The target is a DUF4367 domain-containing protein from Paenibacillus.

Target sequence: MKKYILLILLVFAASGNTCSASPQVTEKILHETQVKFKPIYLEVPKTWKVVTKTYKTQYIISYFSSDDDFILGLVEQNSDNKKIDSSKSPTASTYTLNSITYHYYPYVGEAKGGALYWIDDGVYFDMDSHKLTKDEMINLAQTI

Starting nanobody, numbered sequentially along the chain: EVQLVESGGGLVQAGGSLRLSCVASGIEFDFFFHAWYRQPPGNERDWVATIVDEFKSYADSVKGRFTVSRDNAKNTLYLQMNSLEPEDTATYYCWDKINRIWGQGTLVTVSS

Computed backbone of the complex, before any changes:
């Protein structure tokens, strides 16, 4: 039987700095939080392979070519109070398509790729690729 | 508070080998989705290798020479670099997609 040893203290800031000085939270607790929606898959070529892992409150969905080359990763979680603010990144851009605003952060130095974030129907999405162009990533994001 | 700390960089002659480590300090990680990047001096950061669960993928320039692996019991991600070339000279960074964090980098210098 495999199970995650959960637990982590998170230091995370929504737009700045949040330090969480956790008390020690070292526990073999049964702290498994199920995601409250079913995983949502991109429409991809049939030859691609898909690996899905549930981790805490997230789905981590990874897509590979038929030759096992990594193509992209997609993280899905409830959008609970999340906001996407790309205005502080000088290279970020936004696109609004079909009433959804996509926030794109290009990887510096890459010929292709970046991170693409959006919120749709209460789900927060985080897509990464260094194989796909921005337009290819947005086109895939629209298949959801 | 979680940090990724790379180590194992240094000066090595062409043809040599190095093994880089990326250790998560603080609370236990699930090393599920990780990557190595490198930034050559005066150049932009470039992708090297990705490991997702048991799947591994490599940039064409390092295929057959570099191997990514991990040991979750030790909270450590590895990059084994063989047959090093001067063009491999860079600062190497590990990256964790789940937590969206980078390490501080470790410098590899390959002399001819």
């Amino acid at each position: 039987m495999k199970k995650y040893i959960l637990l982590i203290l998170l230091v995370f800031a929504a737009s700045g700095n949040t330090c969480s000085a956790s008390p020690q939270v070292t526990e073999k607790i049964l702290h498994e939080t199920q995601v409250k929606f079913k995983p949502i898959y991109l429409e991809v070529p049939k030859t691609w392979k898909v690996v899905t892992k549930t981790y805490k409150t997230q789905y981590i969905i990874s897509y590979f070519s038929s030759d096992d080359d990594f193509i992209l990763g997609l993280v899905e979680q409830n959008s609970d109070n999340k906001k996407i603010d790309s205005s502080k990144s000088p290279t970020a851009s936004t696109y609004t398509l079909n009433s959804i605003t996509y926030h794109y952060y290009p990887y510096v130095g890459e010929a292709k790729g970046g991170a693409l974030y959006w919120i749709d129907d209460g789900v927060y999405f985080d897509m990464d690729s260094h194989k796909l162009t921005k337009d290819e990533m947005i086109n895939l994001a629209q298949t959801i | 508070e979680v940090q990724l700390v790379e180590s194992g960089g240094g000066l090595v002659q062409a043809g040599g080998s190095l093994r880089l480590s990326c250790v998560a300090s603080g609370i236990e990680f699930d090393f599920f989705f990780h990557a190595w990047y490198r930034q050559p001096p005066g150049n932009e950061r470039d992708w090297v290798a990705t490991i997702v669960d048991e799947f591994k993928s490599y940039a064409d320039s390092v295929k057959g020479r570099f191997t990514v692996s991990r040991d979750n019991a030790k909270n450590t991600l590895y990059l084994q670099m063989n047959s090093l070339e001067p063009e491999d000279t860079a600062t190497y960074y590990c990256w964790d997609k789940i937590n969206r964090i980078w390490g501080q980098g470790t410098l590899v210098t390959v002399s001819s």

All structures and binding outcomes here come from computation, not from experiment.

## Trial 1: S57→F/K97→W

Should S57→F/K97→W be considered a gain-of-binding variant? No, it is predicted to lose binding, and the starting design stays.

The binder's S57, in CDR2, lies against the target's D69 and F70 and hydrogen-bonds to the F70 backbone. Its K97, in CDR3, forms salt bridges with the target's D126 and D128. Bulky aromatic side chains give up that polar chemistry, and the variant has no reliable modelled placement. Either replacement could be responsible.

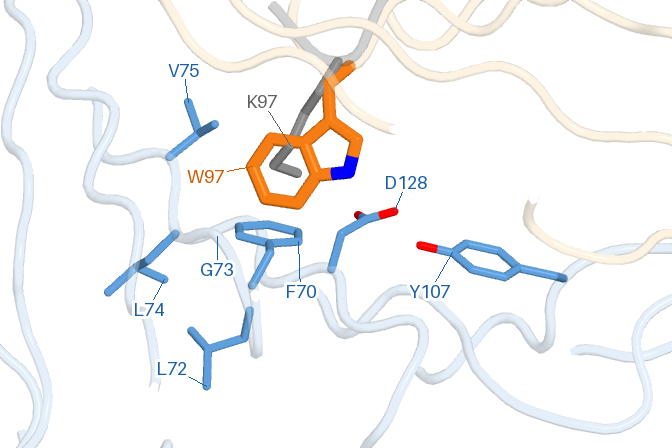
K97→W near the target's G73, V75 and D128, with the old side chain gray, the new one orange and target residues blue. Only one of the repeated predictions is pictured each time, with dashes for its possible hydrogen bonds; the description keeps to bonds found in a majority of the models.

## Trial 2: D53→G

Is the interaction with the target likely to be reinforced by D53→G? No, it is likely undermined.

The binder's D53, in CDR2, only grazes the target's V51, and glycine makes no lasting contact. The binder's S57 also loses its hydrogen bond to the target's F70 backbone. Aspartate may help shape the loop, but its own contacts explain little.

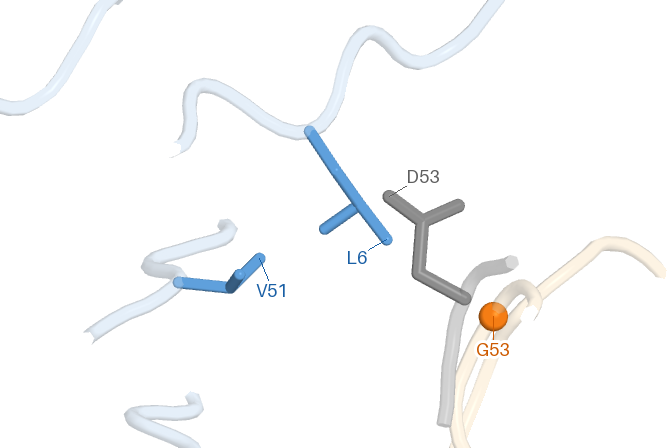
D53→G with the target's L6 and V51.

## Trial 3: D53→L/K97→N

Suppose D53→L/K97→N were introduced into the binder. What would happen to its binding? It would probably weaken.

Leucine puts a hydrophobic group at the edge of the interface, while asparagine is too short and uncharged to reproduce lysine's salt bridges to the target's D126 and D128. No dependable docking emerges. The missing positive charge is a plausible cause, though the two replacements cannot be separated.

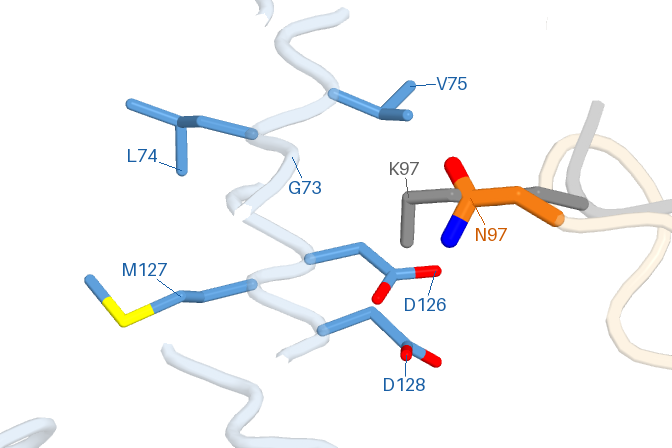
K97→N with the target's V75, D126 and D128.

## Trial 4: R100→Y

Can the R100→Y variant out-bind the best design so far? No, the prediction is a tie, so arginine stays.

The binder's R100, in CDR3, forms a salt bridge with the target's D126. Tyrosine instead rests against that aspartate and hydrogen-bonds to it, which may be a fair exchange. The binder's S57 loses its hydrogen bond to the target's F70 here too, so that loss alone is unlikely to explain trial 2.

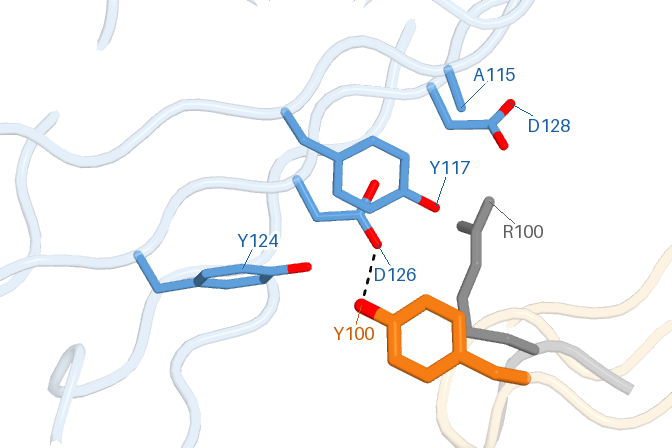
R100→Y with the target's Y117, D126 and D128.

## Trial 5: V52→L

Does the V52→L variant lose or gain affinity relative to the best design so far? It is predicted to lose affinity.

The binder's V52, in CDR2, nestles against the target's F64 and F70. Leucine is also hydrophobic, but it is longer and branches farther from the backbone, and the variant finds no convincing position on the target. This aromatic patch may suit valine's compact shape.

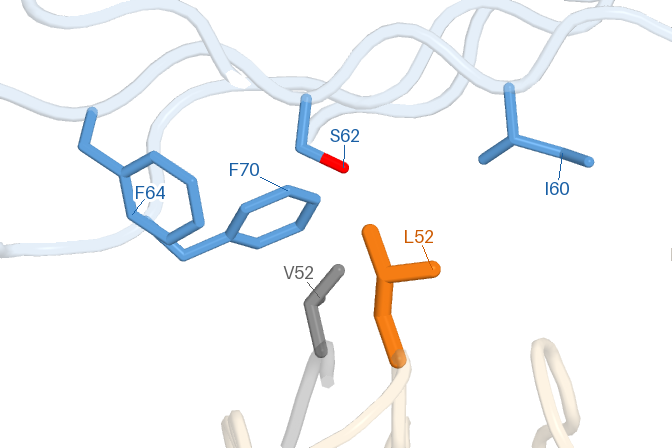
V52→L with the target's F64 and F70.

## Trial 6: F33→Y

Which binds the target more strongly, F33→Y or the best design so far? The variant appears stronger in the prediction and is carried forward.

The binder's F33, in CDR1, lies against the target's F70 and G73. Tyrosine keeps that packing and adds a hydrogen bond to the target's D128, so a polar group seems useful at the tip of this ring. Elsewhere, the binder's D46 gains contact with the target's G109 and a hydrogen bond to its E110 backbone.

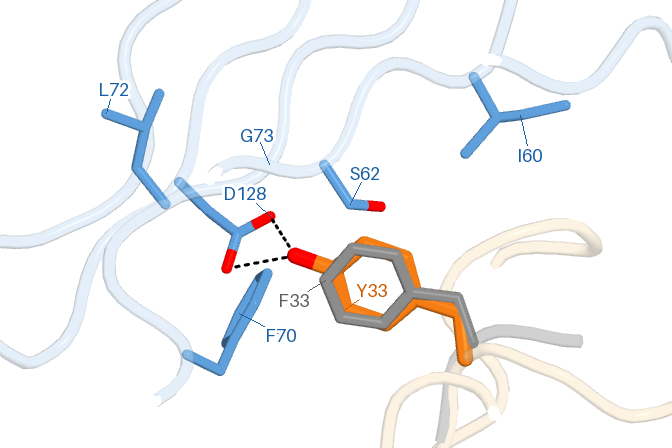
F33→Y with the target's F70, G73 and D128.

## Trial 7: Y33→L

Should Y33→L be considered a gain-of-binding variant? No, it is predicted to lose a great deal of binding, and tyrosine stays.

Leucine merely brushes the target's S62 and F70, giving up the ring's packing and the hydrogen bond to the target's D128. The binder shifts: its Y37 loses a hydrogen bond to the target's H130, and its D46 lets go of the target's G109 and E110. Since phenylalanine also packs here, the site probably needs a broad aromatic surface, beyond simple hydrophobicity.

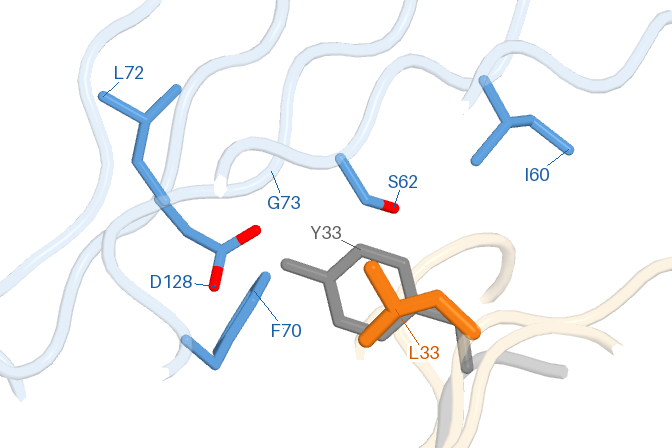
Y33→L with the target's S62, F70, G73 and D128.

## Trial 8: I98→N/N99→P

Is the interaction with the target likely to be reinforced by I98→N/N99→P? No, it is likely undermined.

In the binder's CDR3, I98 packs against the target's Y55 and I60, while N99 just reaches the same tyrosine. Afterward, N98 only skims the target's Q58 and P99 has no persistent contact. The binder moves, losing framework contacts with the target's V108, G109 and H130 while gaining contacts with its V51 and A111. Lost hydrophobic packing, proline's backbone constraint or both could be the cause.

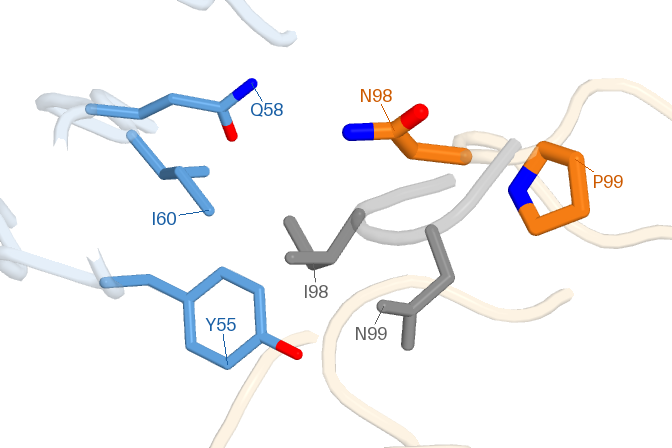
I98→N/N99→P with the target's Y55, Q58 and I60.

## Trial 9: T50→V

Suppose T50→V were introduced into the binder. What would happen to its binding? It would probably weaken.

Threonine and valine at this CDR2 position both touch the target's F70, and they differ mainly in having a hydroxyl or a methyl. Yet the binder's Y37 loses its hydrogen bond to the target's H130, and its D46 loses hold of the target's G109 and E110. A polar side chain may fit better here, though the direct contacts do not show why.

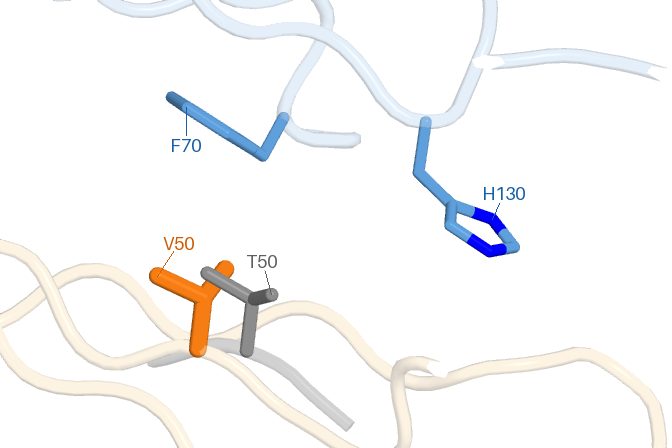
T50→V with the target's F70 and H130.

## Trial 10: K97→E

Can the K97→E variant out-bind the best design so far? No, it is predicted to fall far short.

The binder's K97 pairs with the target's D126 and D128. Glutamate would face those aspartates with another negative charge, and the complex can no longer be modelled with confidence. Repulsion in place of attraction is the likely reason, consistent with trials 1 and 3, which also remove this positive charge.

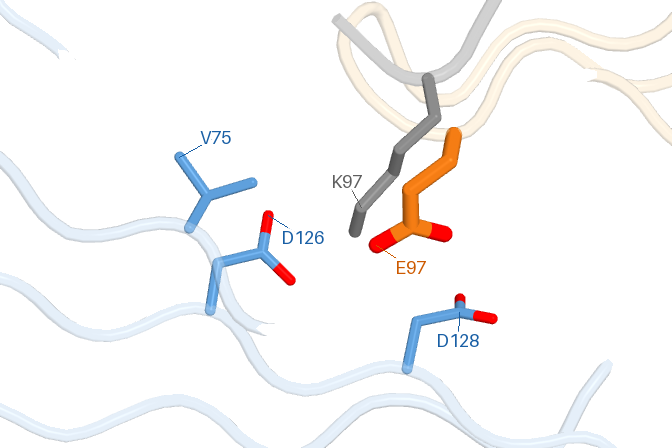
K97→E with the target's V75, D126 and D128.

## Trial 11: F55→G

Does the F55→G variant lose or gain affinity relative to the best design so far? It is predicted to gain a great deal of affinity and is carried forward alongside Y33.

The binder's F55, in CDR2, presses against the target's F64 and D68. Glycine makes only glancing contact with those residues and F70, while the binder's S57 trades packing on the target's F70 for its K131. These contacts do not explain so large a gain. Removing the ring may relieve crowding, or glycine may let the loop turn more comfortably.

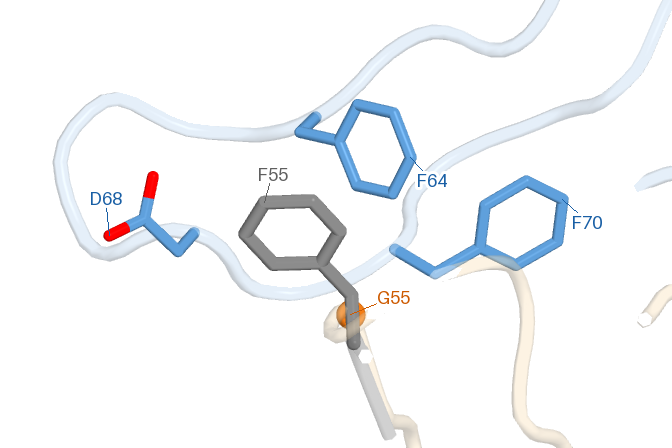
F55→G with the target's F64, D68 and F70.

## Trial 12: R100→K

Which binds the target more strongly, R100→K or the best design so far? Neither; they look equivalent in the prediction, and arginine stays.

The binder's R100 now hydrogen-bonds to the target's Y117 as well as pairing with its D126. Lysine keeps only the salt bridge. Together with trial 4, this suggests that a polar link to the target's D126 is enough, whether charged or not.

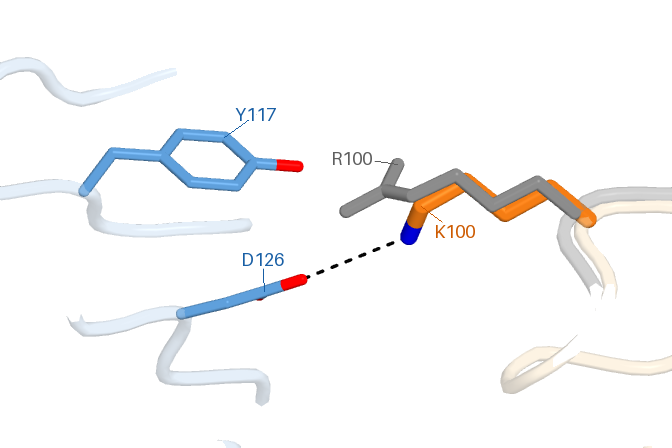
R100→K with the target's Y117 and D126.

## Trial 13: D30→W/T50→N

Should D30→W/T50→N be considered a gain-of-binding variant? No, predicted binding is about unchanged, and neither replacement is kept.

In the binder's CDR1, D30 touches the target's L30, whereas tryptophan lies against its Y55. The binder's N50 still contacts the target's F70 and adds a hydrogen bond to its H130. That fits a preference for polarity at position 50, although the two replacements could be offsetting each other.

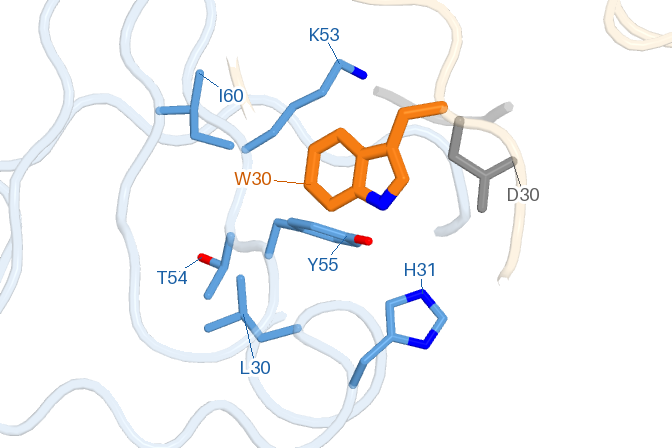
D30→W with the target's L30, K53 and Y55.

## Trial 14: E28→D

Is the interaction with the target likely to be reinforced by E28→D? No, it is likely left as is, and glutamate stays.

The binder's E28, in CDR1, scarcely meets the target's H31, and the shorter aspartate scarcely meets its Y55. With the same charge and only marginal contact, there seems little to gain or lose.

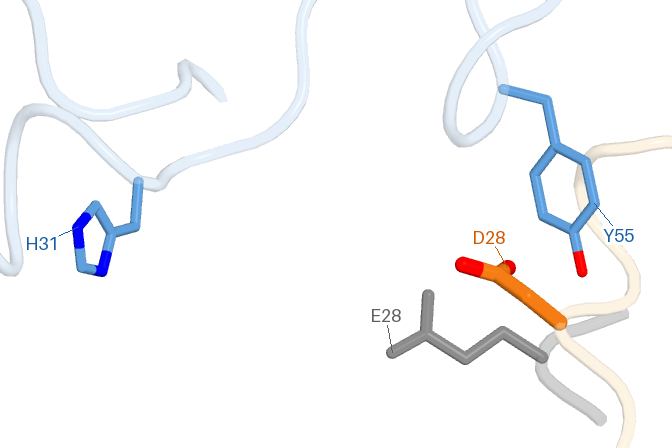
E28→D with the target's H31 and Y55.

## Trial 15: F31→Y

Suppose F31→Y were introduced into the binder. What would happen to its binding? Probably little would change, so phenylalanine stays.

The binder's F31, in CDR1, has no stable partner on the target. Tyrosine settles against the target's Y55, but no hydrogen bond appears. Extra packing at this edge apparently adds little.

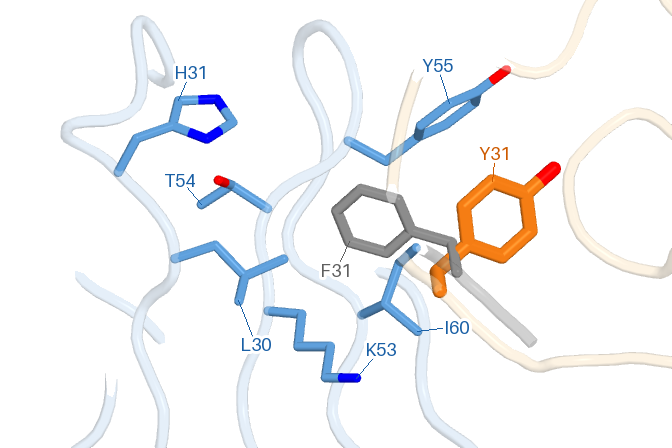
F31→Y with the target's L30, K53 and Y55.

## Trial 16: D30→Y/F31→Y

Can the D30→Y/F31→Y variant out-bind the best design so far? No, it ties in the prediction and is not kept.

The binder's D30 gives up its packing against the target's L30, and both tyrosines only graze the target's L30 and K53. This stretch of CDR1 seems to tolerate added aromatic groups without benefiting from them.

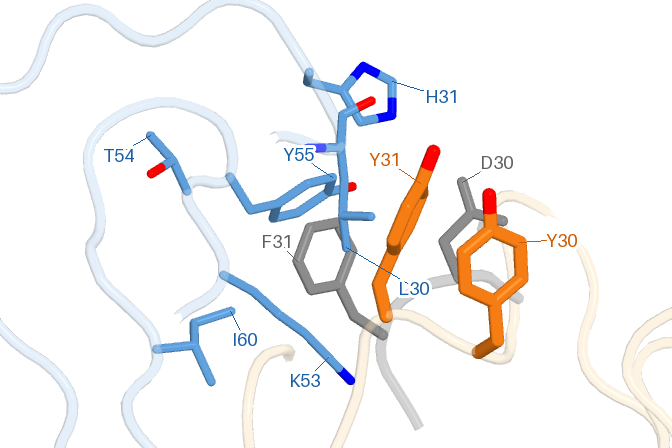
D30→Y/F31→Y with the target's L30, K53 and Y55.

## Trial 17: Y33→W/K97→R

Does the Y33→W/K97→R variant lose or gain affinity relative to the best design so far? It is predicted to gain affinity, and both replacements are kept.

The binder's Y33 packs against the target's F70 and D128 and hydrogen-bonds to the latter. The larger tryptophan instead spreads over the target's I60, G73, L74 and V75 and hydrogen-bonds to its S62. The binder's K97 has a salt bridge only to the target's D126 at this stage, whereas arginine's broad charged group engages both D126 and D128. The binder's E28 and F31 also gain contacts with the target's L30 and K28, respectively. Both replacements look chemically suitable, but neither can be credited alone.

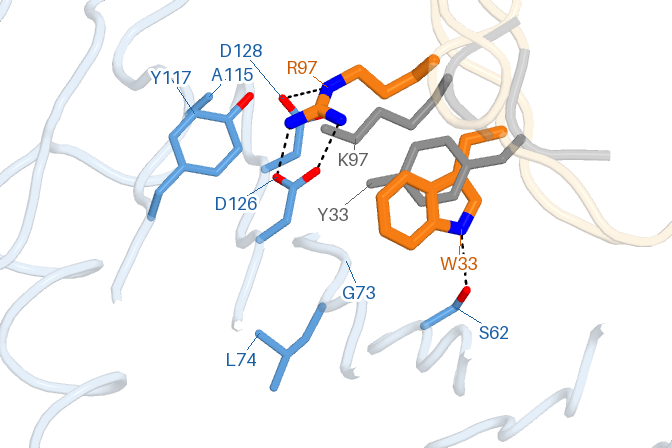
Y33→W/K97→R with the target's S62, G73, L74, D126 and D128.

## What the predictions favor

The best design overall carries F33→W/F55→G/K97→R. It has a confidently modelled interface and is predicted to bind far better than the start.

Final sequence: EVQLVESGGGLVQAGGSLRLSCVASGIEFDFFWHAWYRQPPGNERDWVATIVDEGKSYADSVKGRFTVSRDNAKNTLYLQMNSLEPEDTATYYCWDRINRIWGQGTLVTVSS

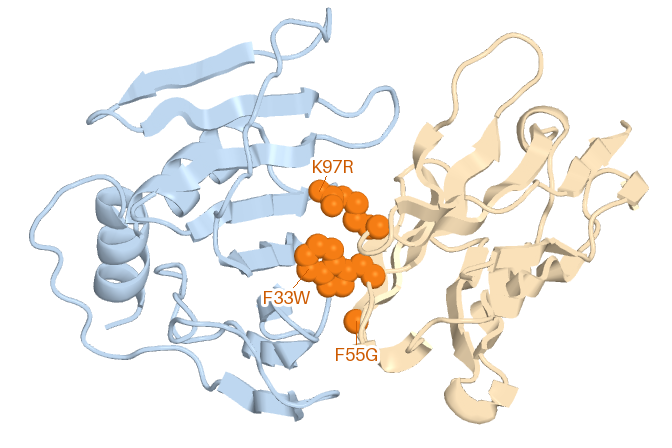
The whole final complex, with the target pale blue, the binder pale orange and side chains that differ from the start as orange spheres.

The predictions favor a large aromatic residue at binder position 33, ideally one that can donate a hydrogen bond, against the target's strands around S62 and G73. They favor a positive charge at binder position 97, facing the target's D126 and D128. Binder position 100 is more forgiving, with arginine, lysine and tyrosine all reaching the target's D126.

Around the target's F64 and F70, the favored CDR2 has a small polar residue at 50, compact valine at 52, aspartate at 53 and glycine at 55. In the final model, the binder's D53 forms a salt bridge with the target's K53. The binder's I98 against the target's I60 also looks worth preserving, as do the framework contacts of its Y37 and D46 with the target's H130, G109 and E110.

The clearest things to avoid in the binder are an acid at 97 and leucine at 33, followed by phenylalanine at 55, leucine at 52, valine at 50 and glycine at 53. The replacements tried at binder positions 28, 30 and 31 bring no predicted gain.